Side-chain changes in a nanobody directed at a DUF4363 protein

The target is a DUF4363 domain-containing protein from a Pyrinomonadaceae bacterium.

Target sequence: MKKLLLPIALLSCLAFAGCSKDAEIESFITEFETVTQTMTSKIESGDAEGAKKVFDEKKESLKASWDGIKGARGFQVSEESKKKLMASVTKNVTALSGAVMKGAMKGGNANDMKSLLKEYQDIFKM

Starting nanobody, numbered sequentially along the chain: QVQLVESGGGLVQAEGSLRLSCLVSGDILSLARMGWYRQAPGKQREFVARISTDGDTKYADSVRGRFTISKDNSKKTLYLQMGSLQPEDTAVYYCRLEFFDVYWGQGTQVTVSS

Predicted complex (target, then binder):
Amino acid sequence: MKKLLLPIALLSCLAFAGCSKDAEIESFITEFETVTQTMTSKIESGDAEGAKKVFDEKKESLKASWDGIKGARGFQVSEESKKKLMASVTKNVTALSGAVMKGAMKGGNANDMKSLLKEYQDIFKM
Amino acid sequence: QVQLVESGGGLVQAEGSLRLSCLVSGDILSLARMGWYRQAPGKQREFVARISTDGDTKYADSVRGRFTISKDNSKKTLYLQMGSLQPEDTAVYYCRLEFFDVYWGQGTQVTVSS
Repeated sequence: MKKLLLPIALLSCLAFAGCSKDAEIESFITEFETVTQTMTSKIESGDAEGAKKVFDEKKESLKASWDGIKGARGFQVSEESKKKLMASVTKNVTALSGAVMKGAMKGGNANDMKSLLKEYQDIFKM
Repeated sequence: QVQLVESGGGLVQAEGSLRLSCLVSGDILSLARMGWYRQAPGKQREFVARISTDGDTKYADSVRGRFTISKDNSKKTLYLQMGSLQPEDTAVYYCRLEFFDVYWGQGTQVTVSS
């Protein structure tokens, strides 16, 4: 009886595996916002090394999560999830870029901050 | 929300030049594949030019050598420099952004008089 839960769970996974990428998009948004907002806060406080450490710890996880959703087909993704993803990316990348530009204009670590921003943007490249 | 605002259209004589601009909201221009499309009266919307995130460009045969696509990430602006304009270039020109999804501007009218 309890081993039938394995077949039921497998059937549920098969049914859900072809239905929706919305959950994966929400998971990406959660991790992406946490990482990006933490990096932005550290750069704004003058902690460029801390921002790089946060990114380095999370970049492979972020890239894997992005790779899982970037090829999503229209039937796999709701319009609400698409709008939420685009709003999140636009807002948070703009904030990070702005913090990097402010920090670079104040002098110290300018090249390191610009290099970090480029590595960060490369997550979205194919 | 991603917003694209085209400008720079207008009336120009044949053999003239025009530069179109597309202002992109937020700092997403550097992450996106960008392009220009056009639609003449009674015709389907057609590809004009595109520029990849890495700066690689592609052009429709009908505009190659006359049009140049470029972008300035610091100004959040995509450009189309149009030279040697002909009446056949008369169309509404649309900015297109591709990043996860596809977004279009409202278009800007270009009219080339003979």

All structures and outcomes are computed rather than measured, each effect coming from a comparison of predicted interfaces.

1. The mutant carrying p.Ile28Gln, p.Leu31Tyr and p.Asp101Asn is predicted to bind far less strongly than the starting design, which remains the baseline. No reliable complex emerges. In the baseline, binder Leu31 in CDR1 rests against target Val93, Gln121 and Phe124. Tyrosine may be too bulky there, but the three changes cannot be separated.

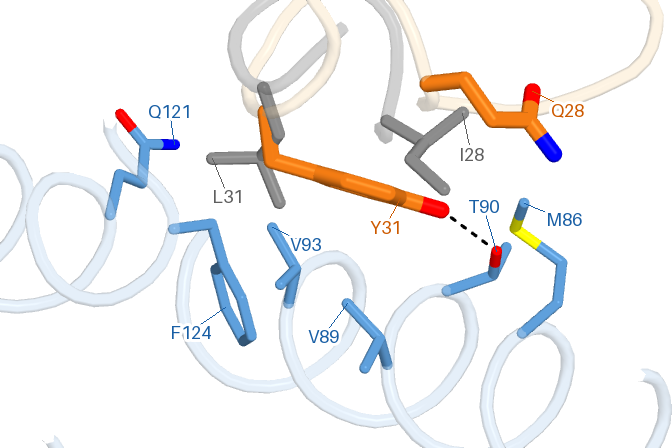
Changes p.Leu31Tyr and p.Ile28Gln near target Met86, Thr90, Val93 and Phe124, with old side chains gray, new ones orange and target residues blue. In every panel, a dashed line is a polar contact in that particular model; the text counts only contacts that most of the models share.

2. The form with p.Leu31Ile, p.Glu98Asp and p.Phe100Tyr is predicted to grip the target more tightly and becomes the baseline. In CDR3, binder Tyr100 keeps the phenylalanine's packing against target Trp66, Lys70, Lys82 and Leu85, while giving up Ile25 and Val77. It adds hydrogen bonds to the backbone of target Ala72 and, through its own backbone, to Arg73. A ring with a polar tip plausibly suits this meeting of helix and loop. Binder Ile31 loses target Val93, and position 98 stays out of steady contact.

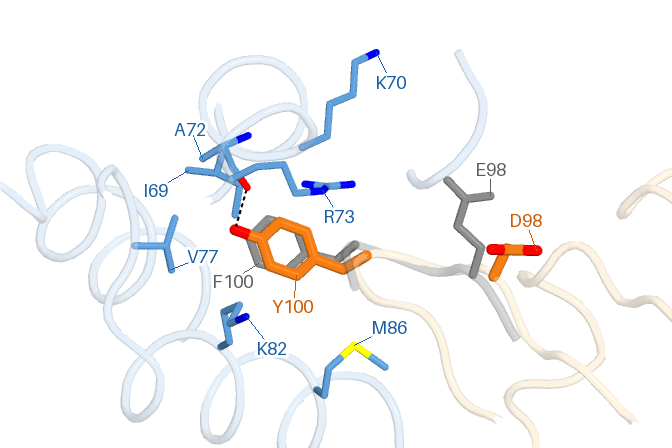
Changes p.Phe100Tyr and p.Glu98Asp, shown with target Lys70, Ala72, Arg73 and Lys82.

3. For p.Phe99Ile, p.Tyr100Asp and p.Tyr103Ile, the predicted consequence for complex formation is a large loss, with no dependable binding mode. The mutant strips three rings from CDR3, including binder Phe99, which lay against target Trp66, Met86, Val89 and Phe124. Smaller side chains presumably cannot cover this greasy surface.

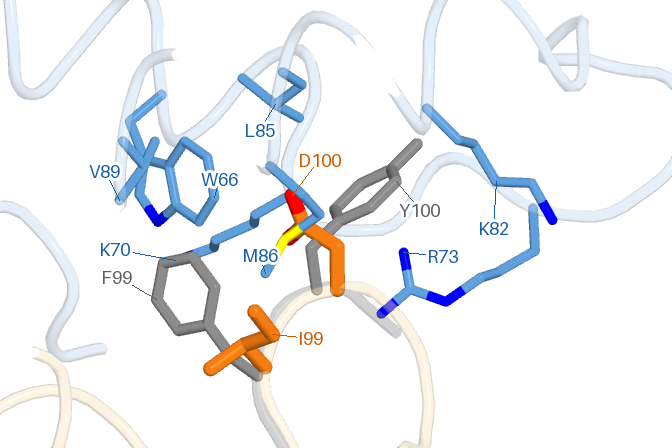
Changes p.Tyr100Asp and p.Phe99Ile laid onto the baseline pose, with target Trp66, Lys82, Leu85 and Met86.

4. When p.Asp54Tyr, p.Tyr100Ala and p.Tyr103Arg are modeled, the complex is greatly destabilized. Binder Ala100 reaches only target Leu85 and Met86, and the hydrogen bonds to the loop vanish. In CDR2, binder Tyr54 trades salt bridges with target Lys118 and Lys125 for packing on Lys125, while binder Arg103 leaves target Met86. A new salt bridge from binder Asp98 to target Arg73 evidently does not compensate.

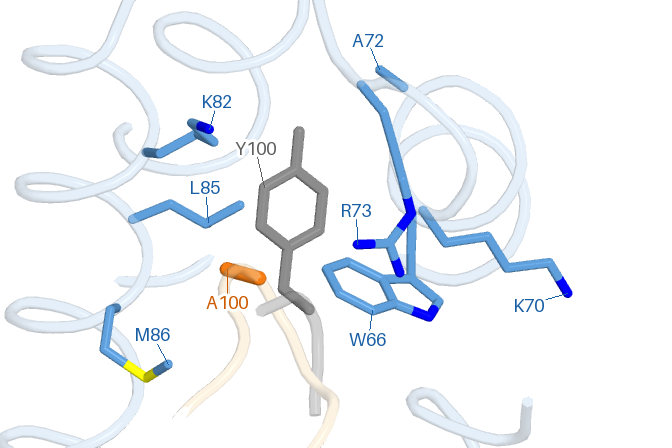
Change p.Tyr100Ala, shown with target Lys70, Ala72, Arg73, Leu85 and Met86.

5. Together, p.Asp27Ser, p.Asp54Tyr and p.Tyr103Gln are expected to make the nanobody bind worse. Binder Ser27 keeps its backbone hydrogen bond to target Thr94 but loses the aspartate's packing and its hydrogen bond to Ser97. Binder position 54 again forfeits its salt bridges, and binder Gln103 only grazes target Met86. Each loss may contribute.

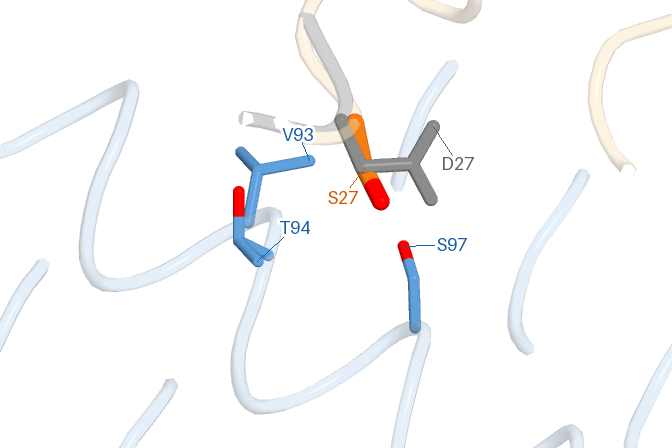
Change p.Asp27Ser beside target Val93, Thr94 and Ser97.

6. The p.Asp27His, p.Asp54Asn and p.Asp101Thr mutant is predicted to bind less strongly. Binder His27 extends its packing to target Met101 but lacks the hydrogen bond to Ser97. Binder Asn54 makes no lasting contact, and binder Thr101 meets target Met86 in place of a salt bridge with Lys82. Removing acids that face lysines seems to cost more than the new packing returns.

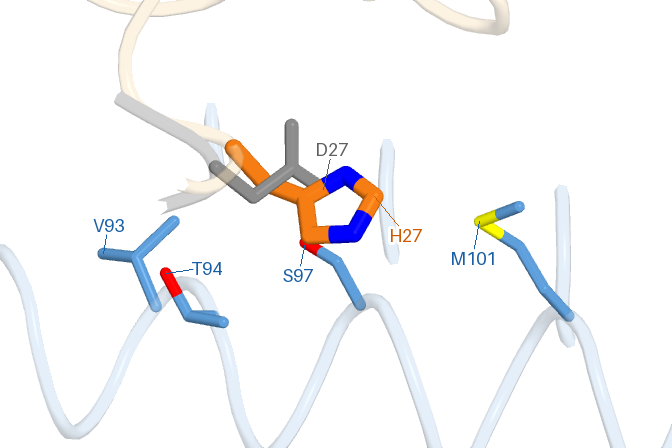
Change p.Asp27His beside target Thr94, Ser97 and Met101.

7. The form with p.Thr53Ile, p.Tyr100Met and p.Tyr103Phe is predicted to grip less tightly. Binder Met100 retains only target Lys70 and Leu85 and makes neither hydrogen bond to the loop, suggesting that hydrophobic bulk alone cannot replace tyrosine. Binder Ile53 gains target Phe124, and binder Phe103 keeps target Met86, but binder Asp54 now lies near the like charge of target Asp122.

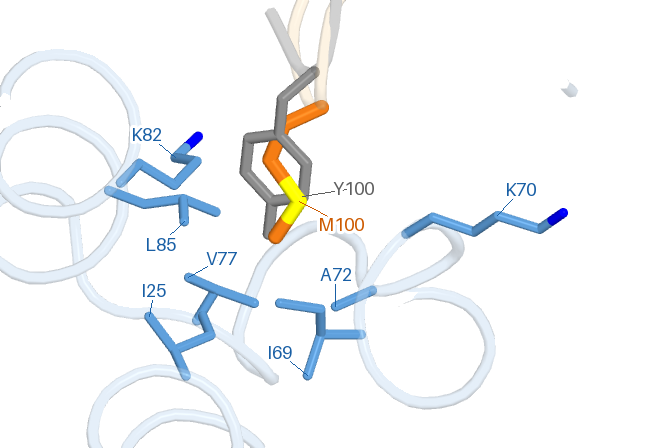
Change p.Tyr100Met, shown with target Lys70, Ala72, Lys82 and Leu85.

8. With p.Ile28Leu, p.Leu29Ile and p.Phe99Tyr, the computed consequence for complex formation is a gain, and this mutant becomes the baseline. Binder Tyr99 preserves the phenylalanine's hydrophobic contacts, adds target Met126 and hydrogen-bonds to the backbone of target Phe124. Binder Leu28 settles on target Thr90, while binder Ile29 makes no steady contact. Binder Ile31 now touches target Val93 and Lys125 and pairs backbone to backbone with Met126. A firmer hold on the end of the target chain may outweigh the lost hydrogen bond between binder Ser30 and target Gln121.

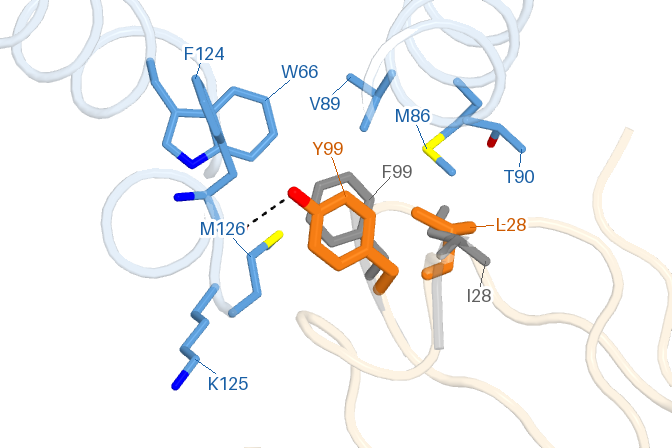
Changes p.Phe99Tyr and p.Ile28Leu, shown with target Trp66, Thr90, Phe124 and Met126.

9. When p.Asp27Asn, p.Tyr99Leu and p.Asp101Glu are modeled, the stability of the complex is about the same, and the baseline stands. Binder Leu99 still packs against target Trp66, Met86 and Phe124 but lacks the hydrogen bond, and binder Asn27 only brushes the target helix. Salt bridges form from binder Glu101 to target Lys82 and from binder Asp54 to target Lys118, perhaps offsetting these losses.

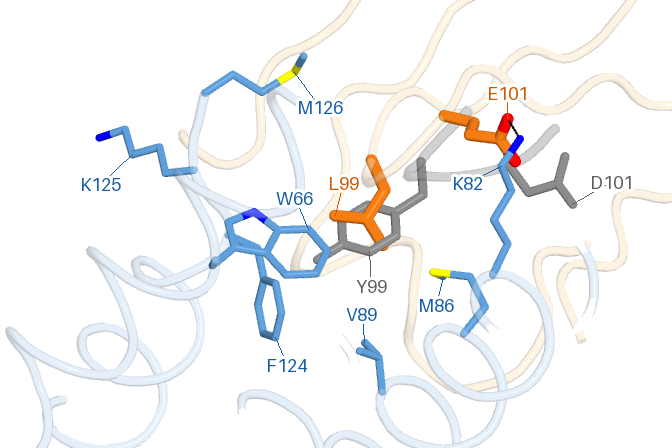
Changes p.Tyr99Leu and p.Asp101Glu, shown with target Trp66, Lys82, Met86 and Phe124.

10. The changes p.Thr53Asn, p.Tyr99Leu and p.Tyr100Phe are expected to make the nanobody bind much worse. The binder shifts, with its Phe100 lying against target Ile25 and Val77 and pairing with the Gly74 backbone in place of the tyrosine's hydrogen bonds. Binder Leu99 keeps only target Met86, and binder Asp27 loses its bonds to target Thr94 and Ser97, although binder Asn53 bonds to the target Phe124 backbone. Since Leu99 was tolerated alongside Tyr100, suspicion falls on the other two changes.

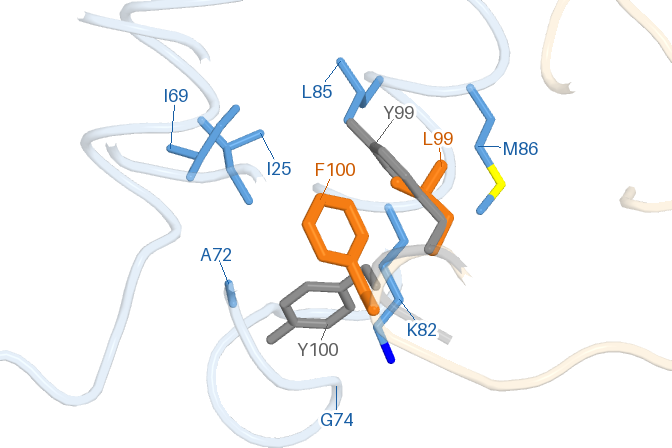
Changes p.Tyr100Phe and p.Tyr99Leu, with the old binder laid onto the new pose, near target Ile25, Ala72, Gly74 and Met86.

11. The mutant with p.Gly26Leu, p.Ser30Gly and p.Tyr100Lys is computed to bind far less strongly, and no trustworthy pose is found. Binder positions 26 and 30 had only marginal contacts, though moving a glycine may reshape CDR1. Binder Lys100 would bring positive charge among target Lys70, Arg73 and Lys82, a likely source of repulsion.

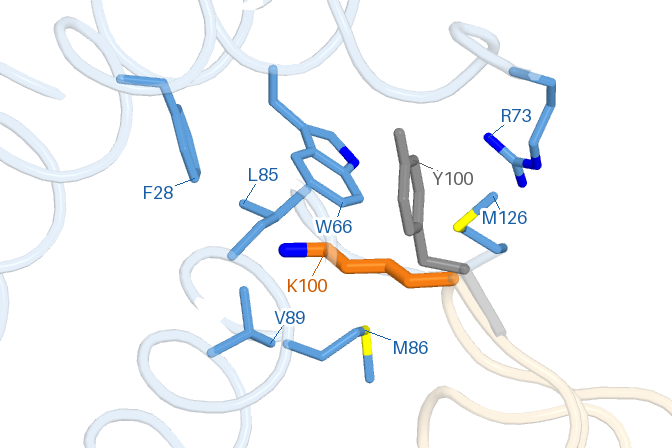
Change p.Tyr100Lys laid onto the baseline pose, with target Trp66, Arg73, Leu85 and Met86.

12. The form with p.Ser30Thr, p.Tyr99Val and p.Tyr100His is predicted to grip far less tightly, and its placement is uncertain. Binder Val99 is probably too short to span target Trp66 to Met126. Binder His100 keeps a ring but lacks the reach of tyrosine's hydroxyl.

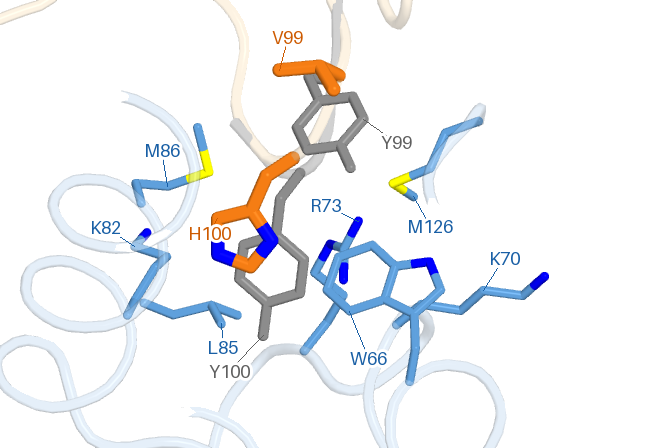
Changes p.Tyr100His and p.Tyr99Val laid onto the baseline pose, with target Trp66, Lys70, Arg73 and Met126.

13. For p.Leu28Ile, p.Tyr99Phe and p.Tyr100Phe, the predicted effect on complex formation is a large loss. All three restore starting residues. Both binder rings still pack, but position 99 releases target Phe124 and Met126, and position 100 loses its hydrogen bonds to target Ala72 and Arg73. Binder Ile28 moves from target Thr90 to Met86. The hydroxyls appear to position the rings, although the change at 28 may share responsibility.

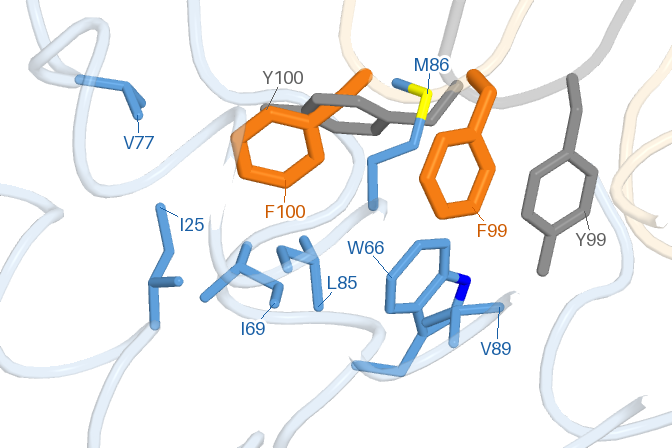
Changes p.Tyr100Phe and p.Tyr99Phe, shown with target Ile25, Trp66, Val77 and Met86.

14. When p.Leu28Val, p.Tyr99Arg and p.Tyr100His are modeled, the complex is severely destabilized and has no well-defined arrangement. Both central tyrosines are gone, and binder Arg99 would put a charge against the hydrophobic target residues Trp66, Met86 and Phe124, which is probably costly.

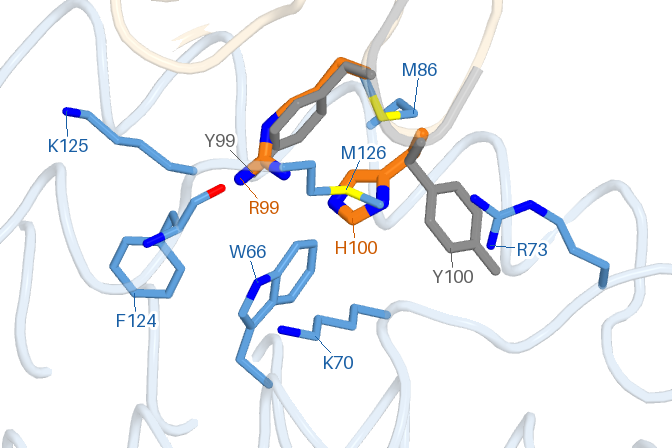
Changes p.Tyr100His and p.Tyr99Arg laid onto the baseline pose, with target Trp66, Arg73, Met86 and Phe124.

15. Combined, p.Leu28Thr, p.Thr53Glu and p.Tyr100Phe are expected to make the nanobody bind much worse. The pose slips, and binder Phe100 again pairs with the target Gly74 backbone. Binder Thr28 leaves target Thr90 for Met86, binder Glu53 loses the threonine's packing on target Lys125, and binder Asp27 loses its bonds to target Thr94 and Ser97. Keeping Tyr99 is not enough to hold the binder in place.

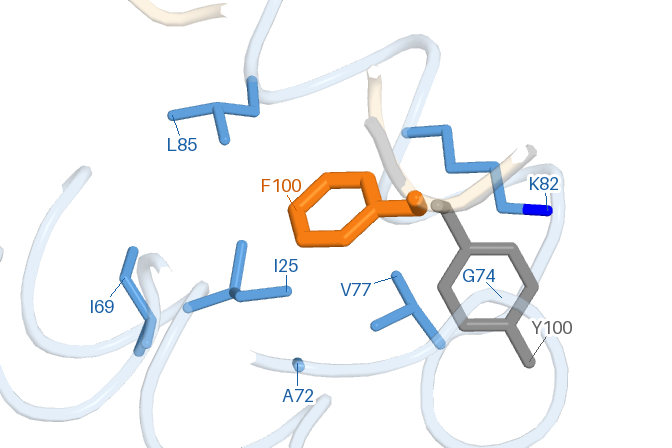
Change p.Tyr100Phe, with the old binder laid onto the new pose, near target Ala72, Gly74, Val77 and Leu85.

16. The p.Leu28Ala, p.Tyr100Glu and p.Tyr103Phe mutant is predicted to bind far less strongly, with no credible docking arrangement. An acid at binder position 100 might seem to suit target Lys70, Arg73 and Lys82, but tyrosine packs against these residues, and charge alone apparently cannot substitute. Binder Ala28 also removes most of the side chain that met target Thr90.

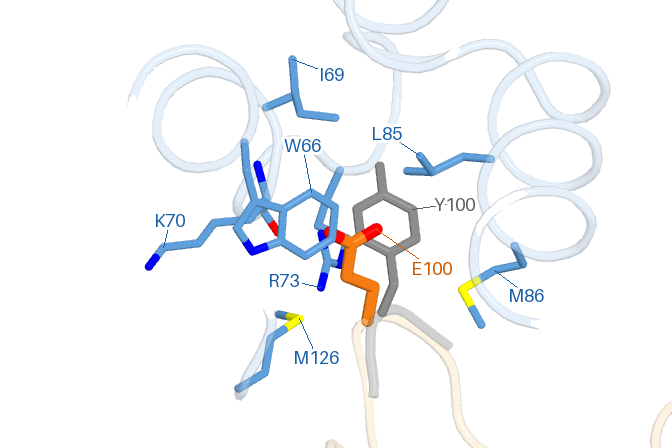
Change p.Tyr100Glu laid onto the baseline pose, with target Lys70, Arg73, Leu85 and Met86.

17. The form with p.Arg33Thr, p.Ser52Thr and p.Asp101Glu is predicted to grip more tightly and becomes the baseline. In CDR1, binder Thr33 hydrogen-bonds to the backbone of target Met126, where arginine had no steady contact. The longer binder Glu101 packs against target Lys82, which aspartate scarcely reached. Either could explain the gain, while binder position 52 stays clear of the target.

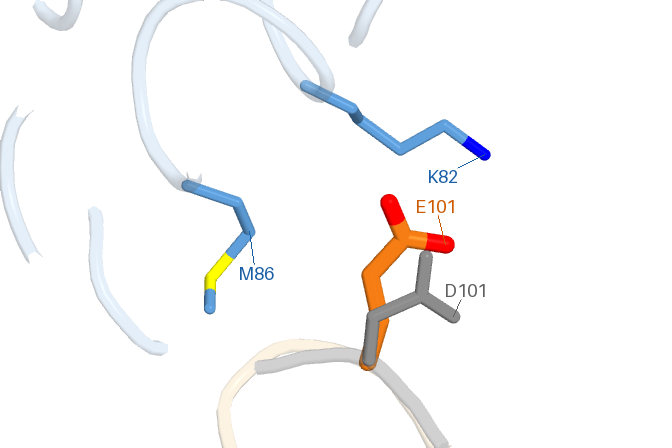
Change p.Asp101Glu beside target Lys82 and Met86.

18. With p.Thr33Asn, p.Tyr100Phe and p.Glu101Asp, the computed consequence for complex formation is a large loss. Binder Asn33 touches target Met126 without the hydrogen bond. Binder Asp101 forms a salt bridge with target Lys82 but also approaches the like charge of Glu79. The pose shifts once more, binder Phe100 pairing with target Gly74 and binder Asp27 leaving target Thr94 and Ser97. This recurring pattern suggests that the Tyr100 hydroxyl helps align the whole interface.

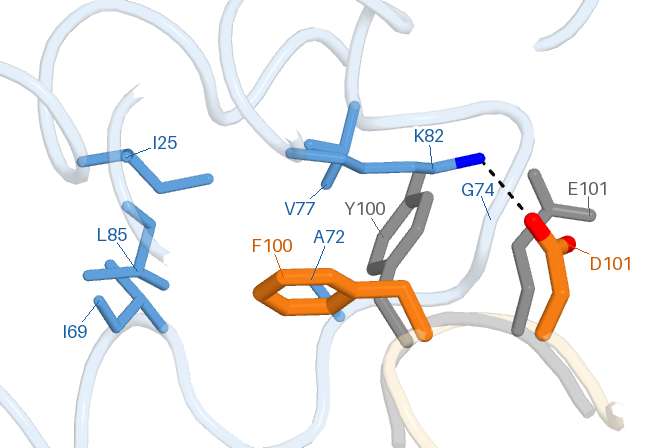
Changes p.Tyr100Phe and p.Glu101Asp, with the old binder laid onto the new pose, near target Ala72, Gly74 and Lys82.

19. When p.Leu28Val, p.Ile31Thr and p.Tyr99Ser are modeled, the complex is greatly destabilized, and no reliable pose remains despite the retention of binder Tyr100. Binder Ile31 and Tyr99 together covered target Phe124 and its neighbors. Small polar replacements probably leave that surface bare, and a hydroxyl without the ring seems inadequate.

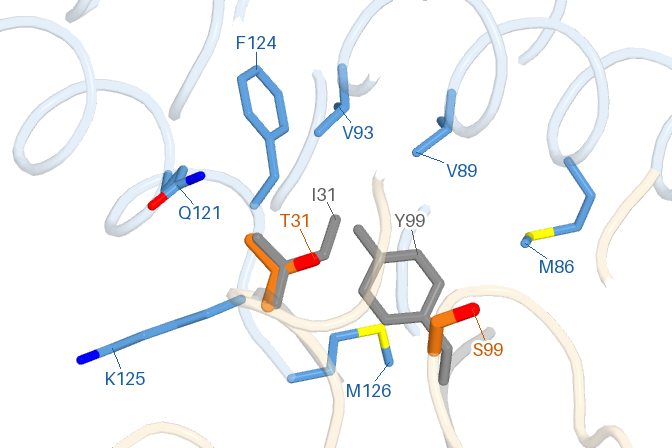
Changes p.Tyr99Ser and p.Ile31Thr laid onto the baseline pose, with target Val89, Val93, Phe124 and Met126.

The best design is mutant 17, which also carries the changes from mutants 2 and 8. It is predicted to bind far better than the starting nanobody, with a confidently modeled interface.

Final sequence: QVQLVESGGGLVQAEGSLRLSCLVSGDLISIATMGWYRQAPGKQREFVARITTDGDTKYADSVRGRFTISKDNSKKTLYLQMGSLQPEDTAVYYCRLDYYEVYWGQGTQVTVSS

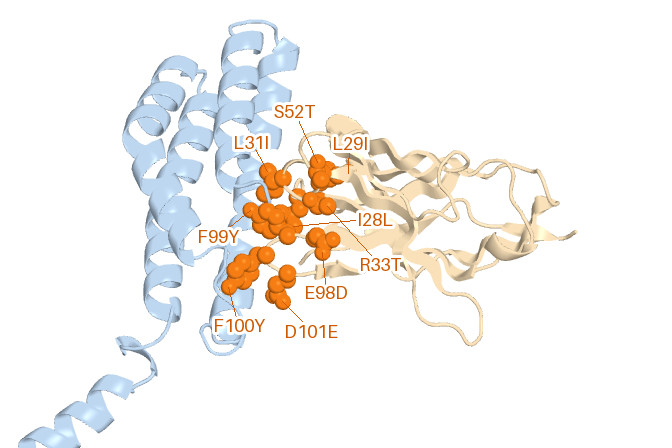
The whole final complex, with the target pale blue, the binder pale orange and side chains that differ from the start as orange spheres.

The predictions favor a binder built around two CDR3 tyrosines, each combining ring packing with a hydrogen bond to the target backbone. Binder Tyr100 lies against target Lys70, Lys82 and Leu85 and bonds to the loop at Ala72 and Arg73. Every mutant that replaces it fares worse, even with phenylalanine, though always alongside other changes. Binder Tyr99 covers target Trp66, Met86, Val89 and Phe124, where leucine is tolerated in one setting.

Around this pair, the models favor aliphatic side chains at binder positions 28 and 31, against target Thr90 and Phe124 respectively, and a ring at binder 103 against target Met86. Binder Thr33 suits the backbone of target Met126. Acids are favored at binder 27, bonding to target Ser97, and at binder 54 and 101, facing target Lys125 and Lys82, although none is tested alone. The predictions argue against small or charged residues at binder 99 and 100, against losing the hydroxyl at 100, and against trading away the outer polar contacts for added bulk.